Substitutions in an antibody Fv against FliT

The target is the flagellar protein FliT from Pseudomonadota.

Target sequence: MTSNEMLSTYEALSELTSTMLAAARQGEWDEVASLEARCRDHIGNLQQSGPIALDEREQRAKIAIVRAILQNDARIRALAEPRLHELQQRLSHTRQGQRGMKAYHAHRL

Starting Fv, numbered sequentially along the heavy (H:) and light (L:) chains: VH: EVQLVQSGAEVKKPGASVKVSCKASGYTRTGYFTYWVRQAPGQGLEWIGEIFTQDRETNFNEKFKSRATLTVDTSTSTAYLELSSLRSEDTAVYYCARLNQYTYWGQGTLVTVSS VL: DIQMTQSPSSLSASVGDRVTITCKASQNVYNSLAWFQQKPGKAPKGLIRSANKLESGVPSRFSGSGSGTDFTLTISSLQPEDFATYYCQQLLETPYTFGQGTKVEIK

Predicted starting complex, target first:
């Protein structure tokens, strides 16, 4: 993977996590889980590449993108935790909604 | 059930500041968005900005960014909008809102700016 | 910023009429679109979330459809209590812009 391909992958992750945050705000936890699965594909591609040399500009761009991703991830987790607790209390027999929130909560980005 | 209760109506002169409060009752949470909307008389809804209570980071409509301040007091579950350098066109009903699957609205706070 | 354009800006209708209001986004907002009803002197009330999901306690005569850039709110049989102003709002990215509103009036 080239440095340009790596940065494009981080940009795609940033876009996905922004969309995930919007979905989480609206209570669309099945959609959050689906988008998280797409994030895992991109993360897998980055992990398979191993270390890639970046110049200073590329490294600054990567750092900025990663900070945005981590902020969105932390916010999504904060929104999920009360919803998961609430669903476990009220709707223990509604496995579909519970699985979506549990899957996201368990899979940290 | 979440209830959002806002502070009372305000009358201000041009150039002053106003601070509107929005208290959440019914439960306390550490990580949620509170956003603010205004509606001038006979006009539509205009989104002002939001704050996330856990990291206290804000996002603003660019129109308001230089004059608006959003804060939160987590001990009282109260969010605040402060708008400075008031003008007559800032006369509006100001609403707080929370999006948590559904949108919950405060009752609104009328701010009148007149000379 | 994402611009939201509603059509029409106002309409006149009779009780029992089918009413259709459209909302167009300047760019893709996926399903991150909500509809609100507002009566004079009142805070807005949520009707539809996620483009097509009816909020709790909202009558089944209300429905939402569309995705991407083109969205529709439909009232299948207008009732006296439905005369109000309706707003769409995109919730994909800040600023979370509203449409300019559609006033539904008695014919």

All structures and changes in binding described here are computed, not measured.

The first mutant combines H:Asp55→Thr with L:Ser50→Lys, and as a result much of the predicted affinity is lost. In the starting design, H:Asp55 in CDR-H2 forms a salt bridge with the target's Arg75, while L:Ser50 in CDR-L2 hydrogen-bonds to and lies against Glu28 (target residues carry no prefix). The mutant cannot be placed reliably on the target. Threonine gives up the charge pair and lysine may be too long for the serine's place, but either could be responsible. The starting design remains the current lead.

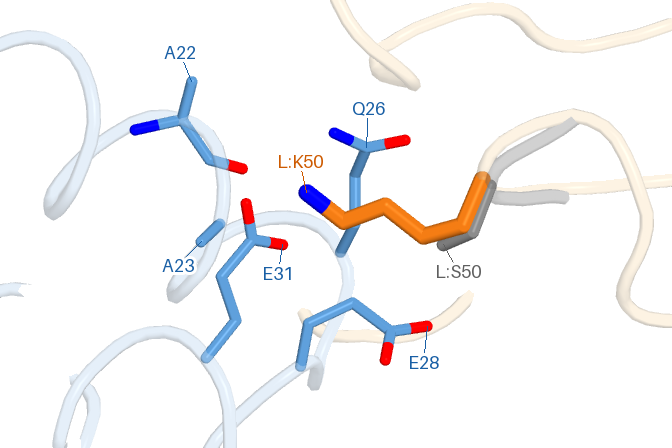
L:Ser50→Lys overlaid on the earlier pose near Gln26, Glu28 and Glu31, with the old side chain gray, the new one orange and target residues blue. Throughout, dashed lines are the polar contacts of just the one model drawn; the text counts only contacts that most of the models share.

Our model suggests that H:Asn100→Tyr with L:Tyr96→His leaves recognition of the target about the same. In CDR-H3, the asparagine only grazes Arg25, whereas tyrosine rests on Leu79 and Arg83 and hydrogen-bonds to the Leu79 backbone. In CDR-L3, histidine loses the hydrogen bond and packing that L:Tyr96 has with Arg25. These changes may offset each other, or neither may matter much. Neither is kept.

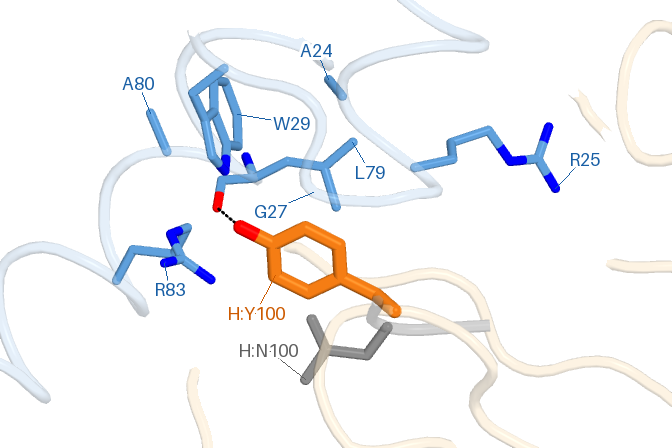
H:Asn100→Tyr, with the target's Arg25, Leu79 and Arg83.

For H:Phe33→Val with L:Ser32→Asp, the model predicts severely impaired binding. H:Phe33 in CDR-H1 lies against Leu21, Arg25 and Arg75, and L:Ser32 in CDR-L1 hydrogen-bonds to Gln26. No dependable complex emerges for the mutant. Valine is probably too small to span the ring's site, and aspartate may be unwelcome near the acidic Glu28 and Glu31.

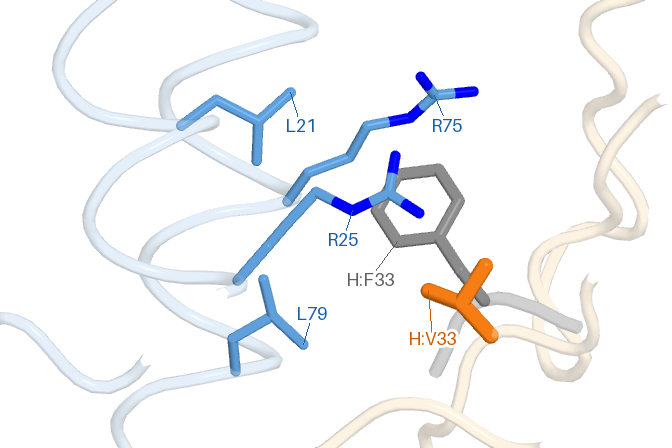
H:Phe33→Val overlaid on the earlier pose, with the target's Leu21, Arg25 and Arg75.

With H:Leu99→Asp, L:Tyr30→Arg and L:Lys53→Arg introduced, predicted affinity rises. H:Leu99 in CDR-H3 merely packs against Arg25, whereas aspartate forms a salt bridge with it. L:Tyr30 in CDR-L1 hardly reaches Thr19, whereas arginine rests on it and pairs with Glu31. L:Arg53 in CDR-L2 keeps the lysine's salt bridge to Glu28 without its packing, and framework residue L:Arg49 loses its own bridge to Glu28. Better charge matching is the likely benefit, though no single substitution can be credited. This mutant becomes the current lead.

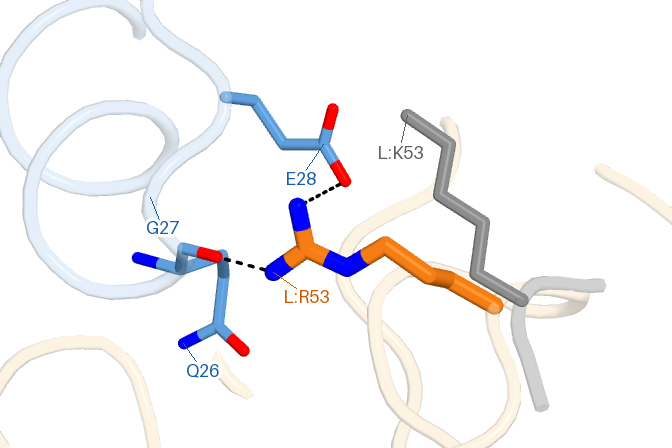
L:Lys53→Arg, with the target's Gln26, Gly27 and Glu28.

As a result of H:Gln101→Gly and L:Asn31→Lys, predicted affinity is neither gained nor lost. H:Gln101 in CDR-H3 makes a backbone-to-backbone hydrogen bond with Arg25 and packs on Gly27. Glycine loses the packing but keeps the bond, which needs no side chain. L:Asn31 in CDR-L1 only brushes Glu31, and lysine finds no lasting partner. The lead is unchanged.

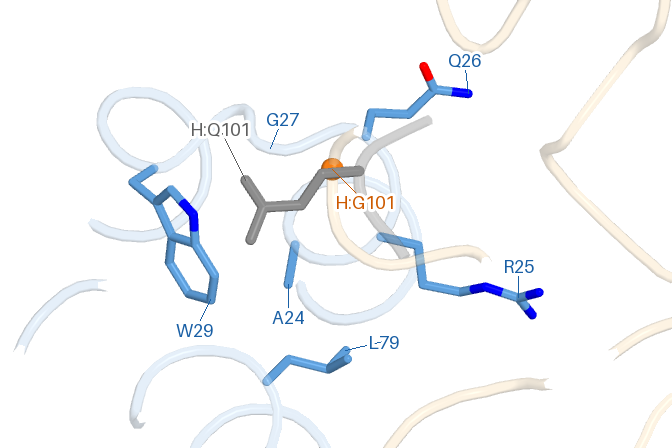
H:Gln101→Gly, with the target's Arg25, Gly27 and Trp29.

Our model suggests that H:Asp55→Glu with L:Leu92→Phe greatly hinders recognition. Glutamate preserves the salt bridge with Arg75, and in CDR-L3 phenylalanine loses only a faint contact with Ala22. Elsewhere, however, H:Phe33 leaves Leu21 and L:Arg30 leaves Thr19. The longer acid or the bulkier ring may shift the binder, so preserving a charge pair does not ensure that the fit survives.

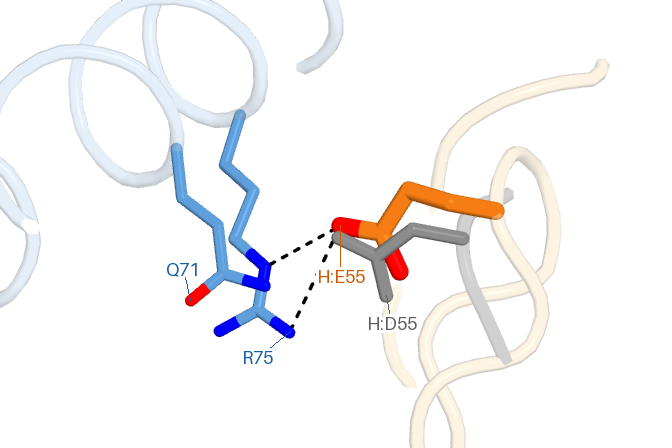
H:Asp55→Glu, with the target's Gln71 and Arg75.

For H:Tyr32→Leu, L:Ser50→Asp and L:Arg53→Lys together, the model predicts far weaker binding. In the lead, H:Tyr32 in CDR-H1 just reaches Leu79, while L:Ser50 and L:Arg53 both engage Glu28. The mutant has no trustworthy pose. Lysine served at L:53 in the starting design, so a likelier culprit is aspartate at L:50, which would face a like charge.

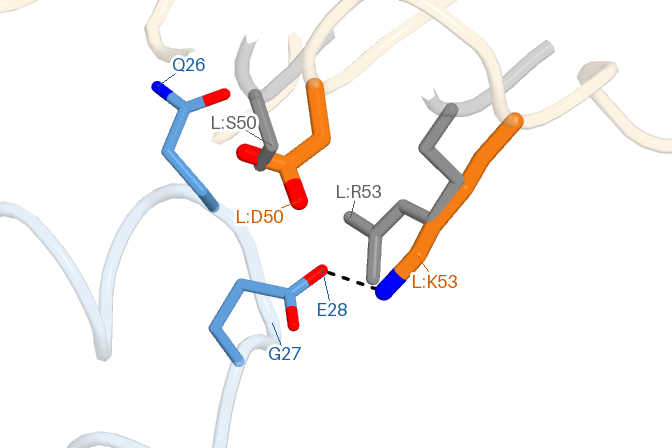
L:Ser50→Asp and L:Arg53→Lys, with the target's Gln26, Gly27 and Glu28.

With H:Arg29→Trp, H:Phe33→Leu and H:Phe52→Met introduced, predicted affinity falls sharply. In CDR-H1, tryptophan loses the arginine's packing on Pro82, and leucine retains Arg25 but lets go of Leu21 and Arg75. Methionine in CDR-H2 still covers Arg75, Ala78 and Leu79, as H:Phe52 does. A new hydrogen bond from H:Asn100 to the Leu79 backbone does not make up for the lost packing.

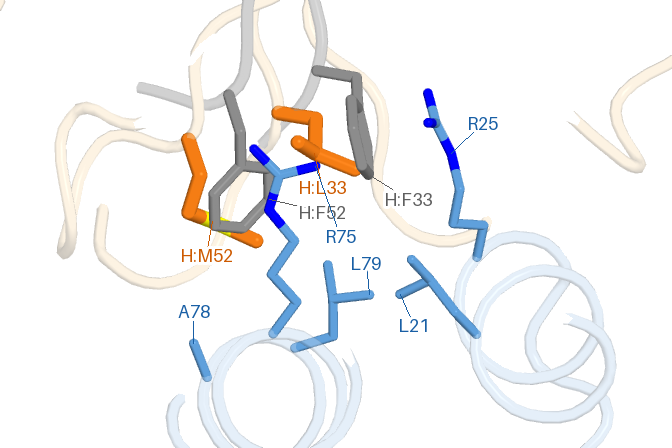
H:Phe52→Met and H:Phe33→Leu, with the target's Leu21, Arg25, Arg75, Ala78 and Leu79.

As a result of H:Phe33→Leu and L:Leu91→Val, a great deal of predicted affinity is lost. Leucine at H:33 again reaches only Arg25, and the salt bridge between H:Asp55 and Arg75 disappears. In CDR-L3, valine trades a marginal contact with Ala22 for packing on Gln26. The repeated pattern suggests that the phenylalanine ring is needed to span Leu21 and both arginines.

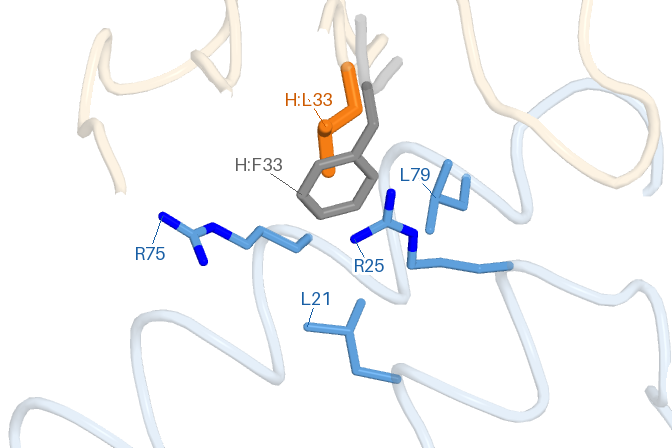
H:Phe33→Leu, with the target's Leu21, Arg25 and Arg75.

Our model suggests that H:Asn100→Met with H:Gln101→Thr hinders recognition. In the current lead H:Asn100 rests on Leu79, but methionine lies against Arg25 instead. Threonine keeps the backbone bond to Arg25 and packs on Gln26 in place of Gly27. L:Arg49 and L:Arg53 gain contacts with Glu28, yet the loss of contact with Leu79 may matter more.

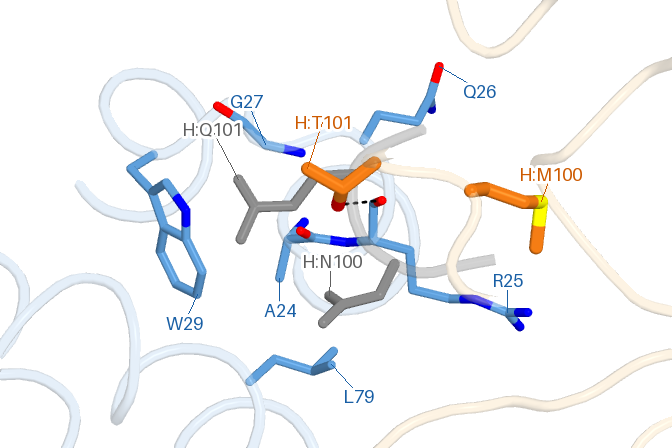
H:Gln101→Thr and H:Asn100→Met, with the target's Arg25, Gln26, Gly27 and Leu79.

For H:Asn100→Leu, L:Arg53→Lys and L:Leu92→Asp, the model predicts impaired binding. Leucine only skims Arg25 and Leu79, loosening the asparagine's contact with the latter. Lysine keeps the salt bridge to Glu28 and adds packing, while aspartate loses the faint touch on Ala22. Elsewhere, H:Asp55 gains a hydrogen bond to Gln71 and L:Arg49 pairs with Glu28, but L:Arg30 no longer packs on Thr19, nor L:Ser50 on Glu28. These mixed changes point to no single cause.

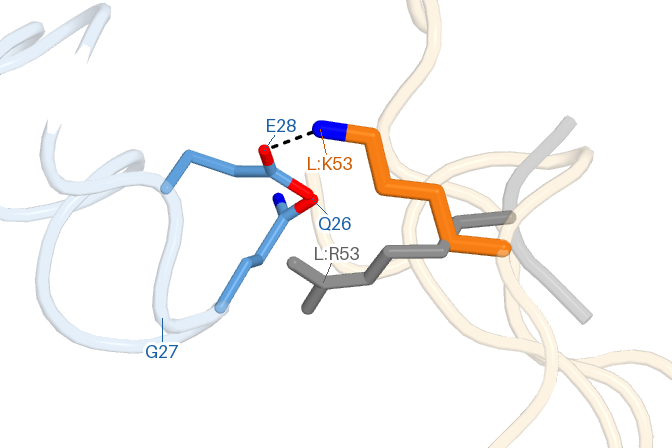
L:Arg53→Lys, with the target's Gln26, Gly27 and Glu28.

With H:Phe52→Tyr and H:Tyr102→Phe introduced, predicted affinity drops. Tyrosine at H:52 keeps Arg75 but loses Ala78 and Leu79, perhaps because its hydroxyl suits that nonpolar patch poorly. Neither residue at H:102 in CDR-H3 has a steady target contact, so H:52 is the likelier cause. H:Asp55 gains a hydrogen bond to Gln71, without rescuing the mutant.

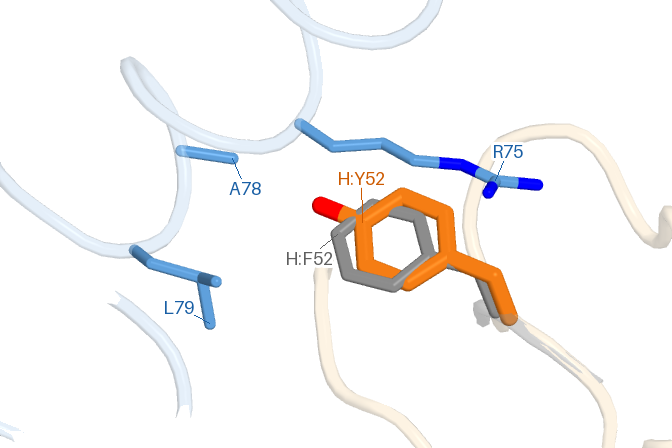
H:Phe52→Tyr, with the target's Arg75, Ala78 and Leu79.

As a result of H:Phe52→Tyr, H:Asn100→Lys and L:Asn31→His, predicted affinity suffers a large loss. In the lead, H:Phe52 and H:Asn100 both rest on Leu79, and L:Asn31 is barely involved. The mutant's placement is too uncertain to read new contacts from. Bringing both a hydroxyl and a positive charge toward a leucine surrounded by arginines could explain the result.

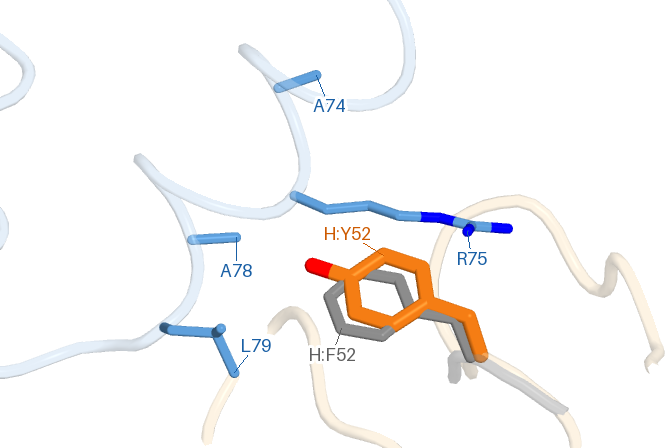
H:Phe52→Tyr, with the target's Ala74, Arg75, Ala78 and Leu79.

Our model suggests that H:Thr30→Ala with H:Phe33→Trp weakens recognition. In CDR-H1, alanine exchanges a slight contact with Glu81 for packing on Ala78. Tryptophan holds both Arg25 and Arg75 but misses Leu21. H:Gln101 gains a hydrogen bond to Trp29, while L:Arg30 slips off Thr19. The larger ring seems a poorer fit than phenylalanine, so shape may matter as much as size.

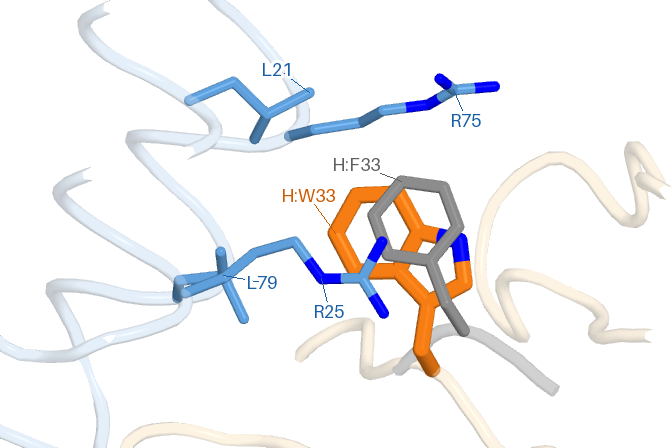
H:Phe33→Trp, with the target's Leu21, Arg25 and Arg75.

For H:Thr53→Ser with L:Tyr96→Leu, the model predicts improved binding. Neither threonine nor serine at H:53 in CDR-H2 makes lasting contact with the target. Leucine gives up the tyrosine's hydrogen bond and packing with Arg25 and only grazes it. The contacts do not explain the gain, although, together with the earlier histidine mutant, they suggest that this hydrogen bond is dispensable. Both substitutions join the current lead.

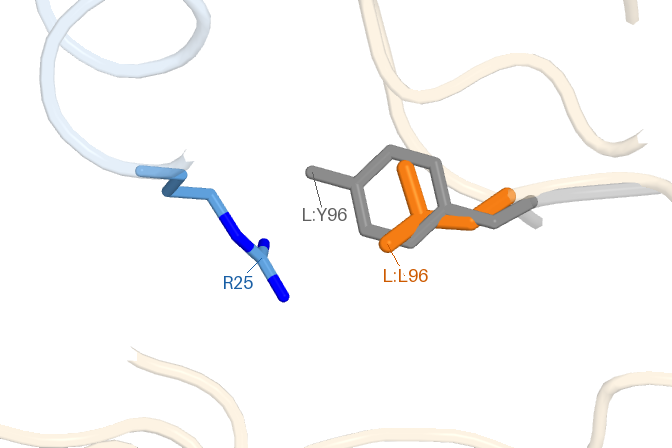
L:Tyr96→Leu, with the target's Arg25.

With H:Glu50→Asp, H:Asp55→Met and L:Ser32→Pro introduced, predicted affinity falls steeply. The shorter acid at H:50 in CDR-H2 still pairs with Arg25. Methionine replaces the salt bridge to Arg75 with packing on Ala74 and Arg75, and H:Glu57 takes over the bridge and bonds to Gln71. Proline loses the serine's hydrogen bond to Gln26 and rests on Ala22. L:Arg53 gains packing on Glu28, but L:Arg30 loses its pairing with Glu31. The new contacts appear to be poor replacements for the polar ones lost.

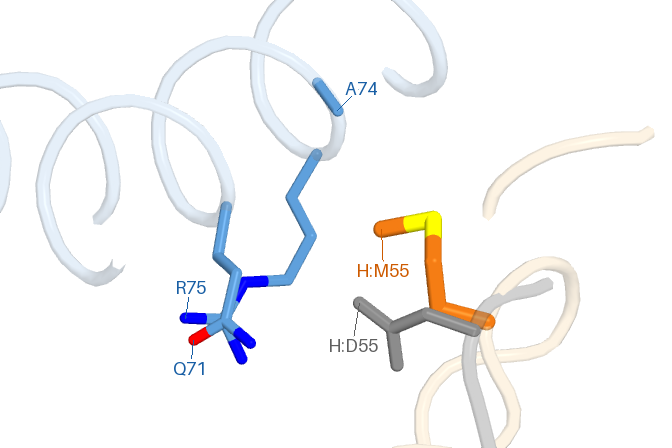
H:Asp55→Met, with the target's Gln71, Ala74 and Arg75.

As a result of H:Tyr102→Glu and L:Asn31→Lys, predicted affinity is gained. H:102 makes no steady target contact before or after, and lysine drops the asparagine's faint contacts with Gln26, Glu28 and Glu31. L:Arg49 gains a hydrogen bond to the Arg25 backbone. The effect may be indirect, through loop positioning or longer-range electrostatics, and the lysine brought no net gain when paired with H:Gln101→Gly. This mutant becomes the current lead.

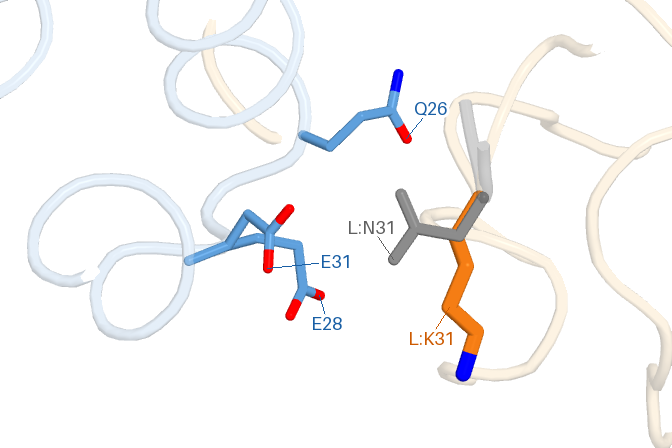
L:Asn31→Lys, with the target's Gln26, Glu28 and Glu31.

Our model suggests that H:Thr30→Ser with H:Phe52→Leu strongly hinders recognition. Serine turns a marginal contact with Glu81 into a hydrogen bond, but leucine keeps only Arg75 and uncovers Ala78 and Leu79. Although H:Phe33 now reaches Leu79, H:Glu57 loses a backbone hydrogen bond to Arg75 and H:Gln101 loses its hold on Trp29. As with tyrosine, poor coverage of the nonpolar patch is the probable cost, and the lead stands.

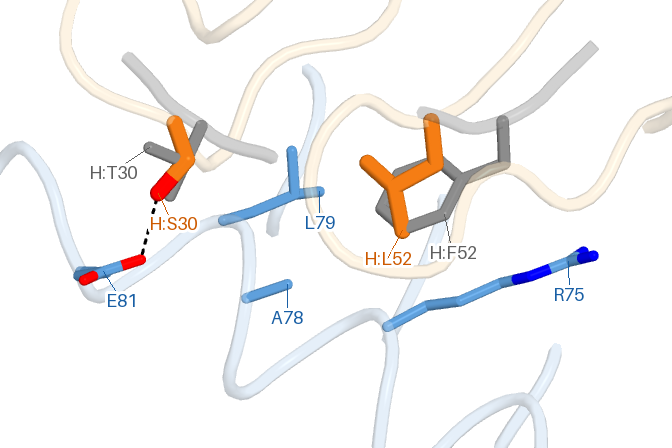
H:Phe52→Leu and H:Thr30→Ser, with the target's Arg75, Ala78, Leu79 and Glu81.

The best design overall carries H:Thr53→Ser, H:Leu99→Asp, H:Tyr102→Glu, L:Tyr30→Arg, L:Asn31→Lys, L:Lys53→Arg and L:Tyr96→Leu. It is predicted to bind far better than the starting design, with a confidently modelled interface.

Final sequence: VH: EVQLVQSGAEVKKPGASVKVSCKASGYTRTGYFTYWVRQAPGQGLEWIGEIFSQDRETNFNEKFKSRATLTVDTSTSTAYLELSSLRSEDTAVYYCARDNQETYWGQGTLVTVSS VL: DIQMTQSPSSLSASVGDRVTITCKASQNVRKSLAWFQQKPGKAPKGLIRSANRLESGVPSRFSGSGSGTDFTLTISSLQPEDFATYYCQQLLETPLTFGQGTKVEIK

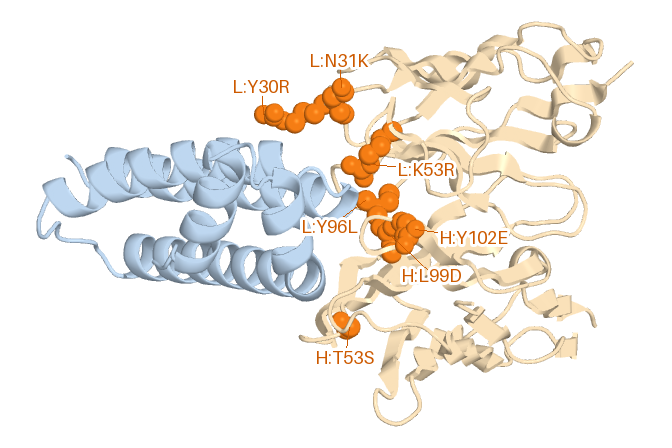
The final complex, with the target pale blue, the binder pale orange and side chains that differ from the start as orange spheres.

The predictions favor a binder that meets FliT's helical arginines with acids: H:Glu50 and H:Asp99 for Arg25, and the short H:Asp55 for Arg75. Beside these they favor phenylalanine at H:33, spanning Leu21 and both arginines, and at H:52, covering Arg75, Ala78 and Leu79. CDR-H3 adds H:Asn100 against Leu79 and H:Gln101, which bonds to the Arg25 backbone and rests on Gly27 and Trp29.

On the light chain, the predictions favor positive charge opposite the target's acids, with L:Arg30 facing Glu31 and L:Arg53 facing the loop residue Glu28, along with a small, neutral hydrogen-bonding serine at L:50. They disfavor replacing either phenylalanine, lengthening or neutralizing H:Asp55, and putting either charge at L:50. Because every mutant combines substitutions, these preferences are inferences from recurring patterns.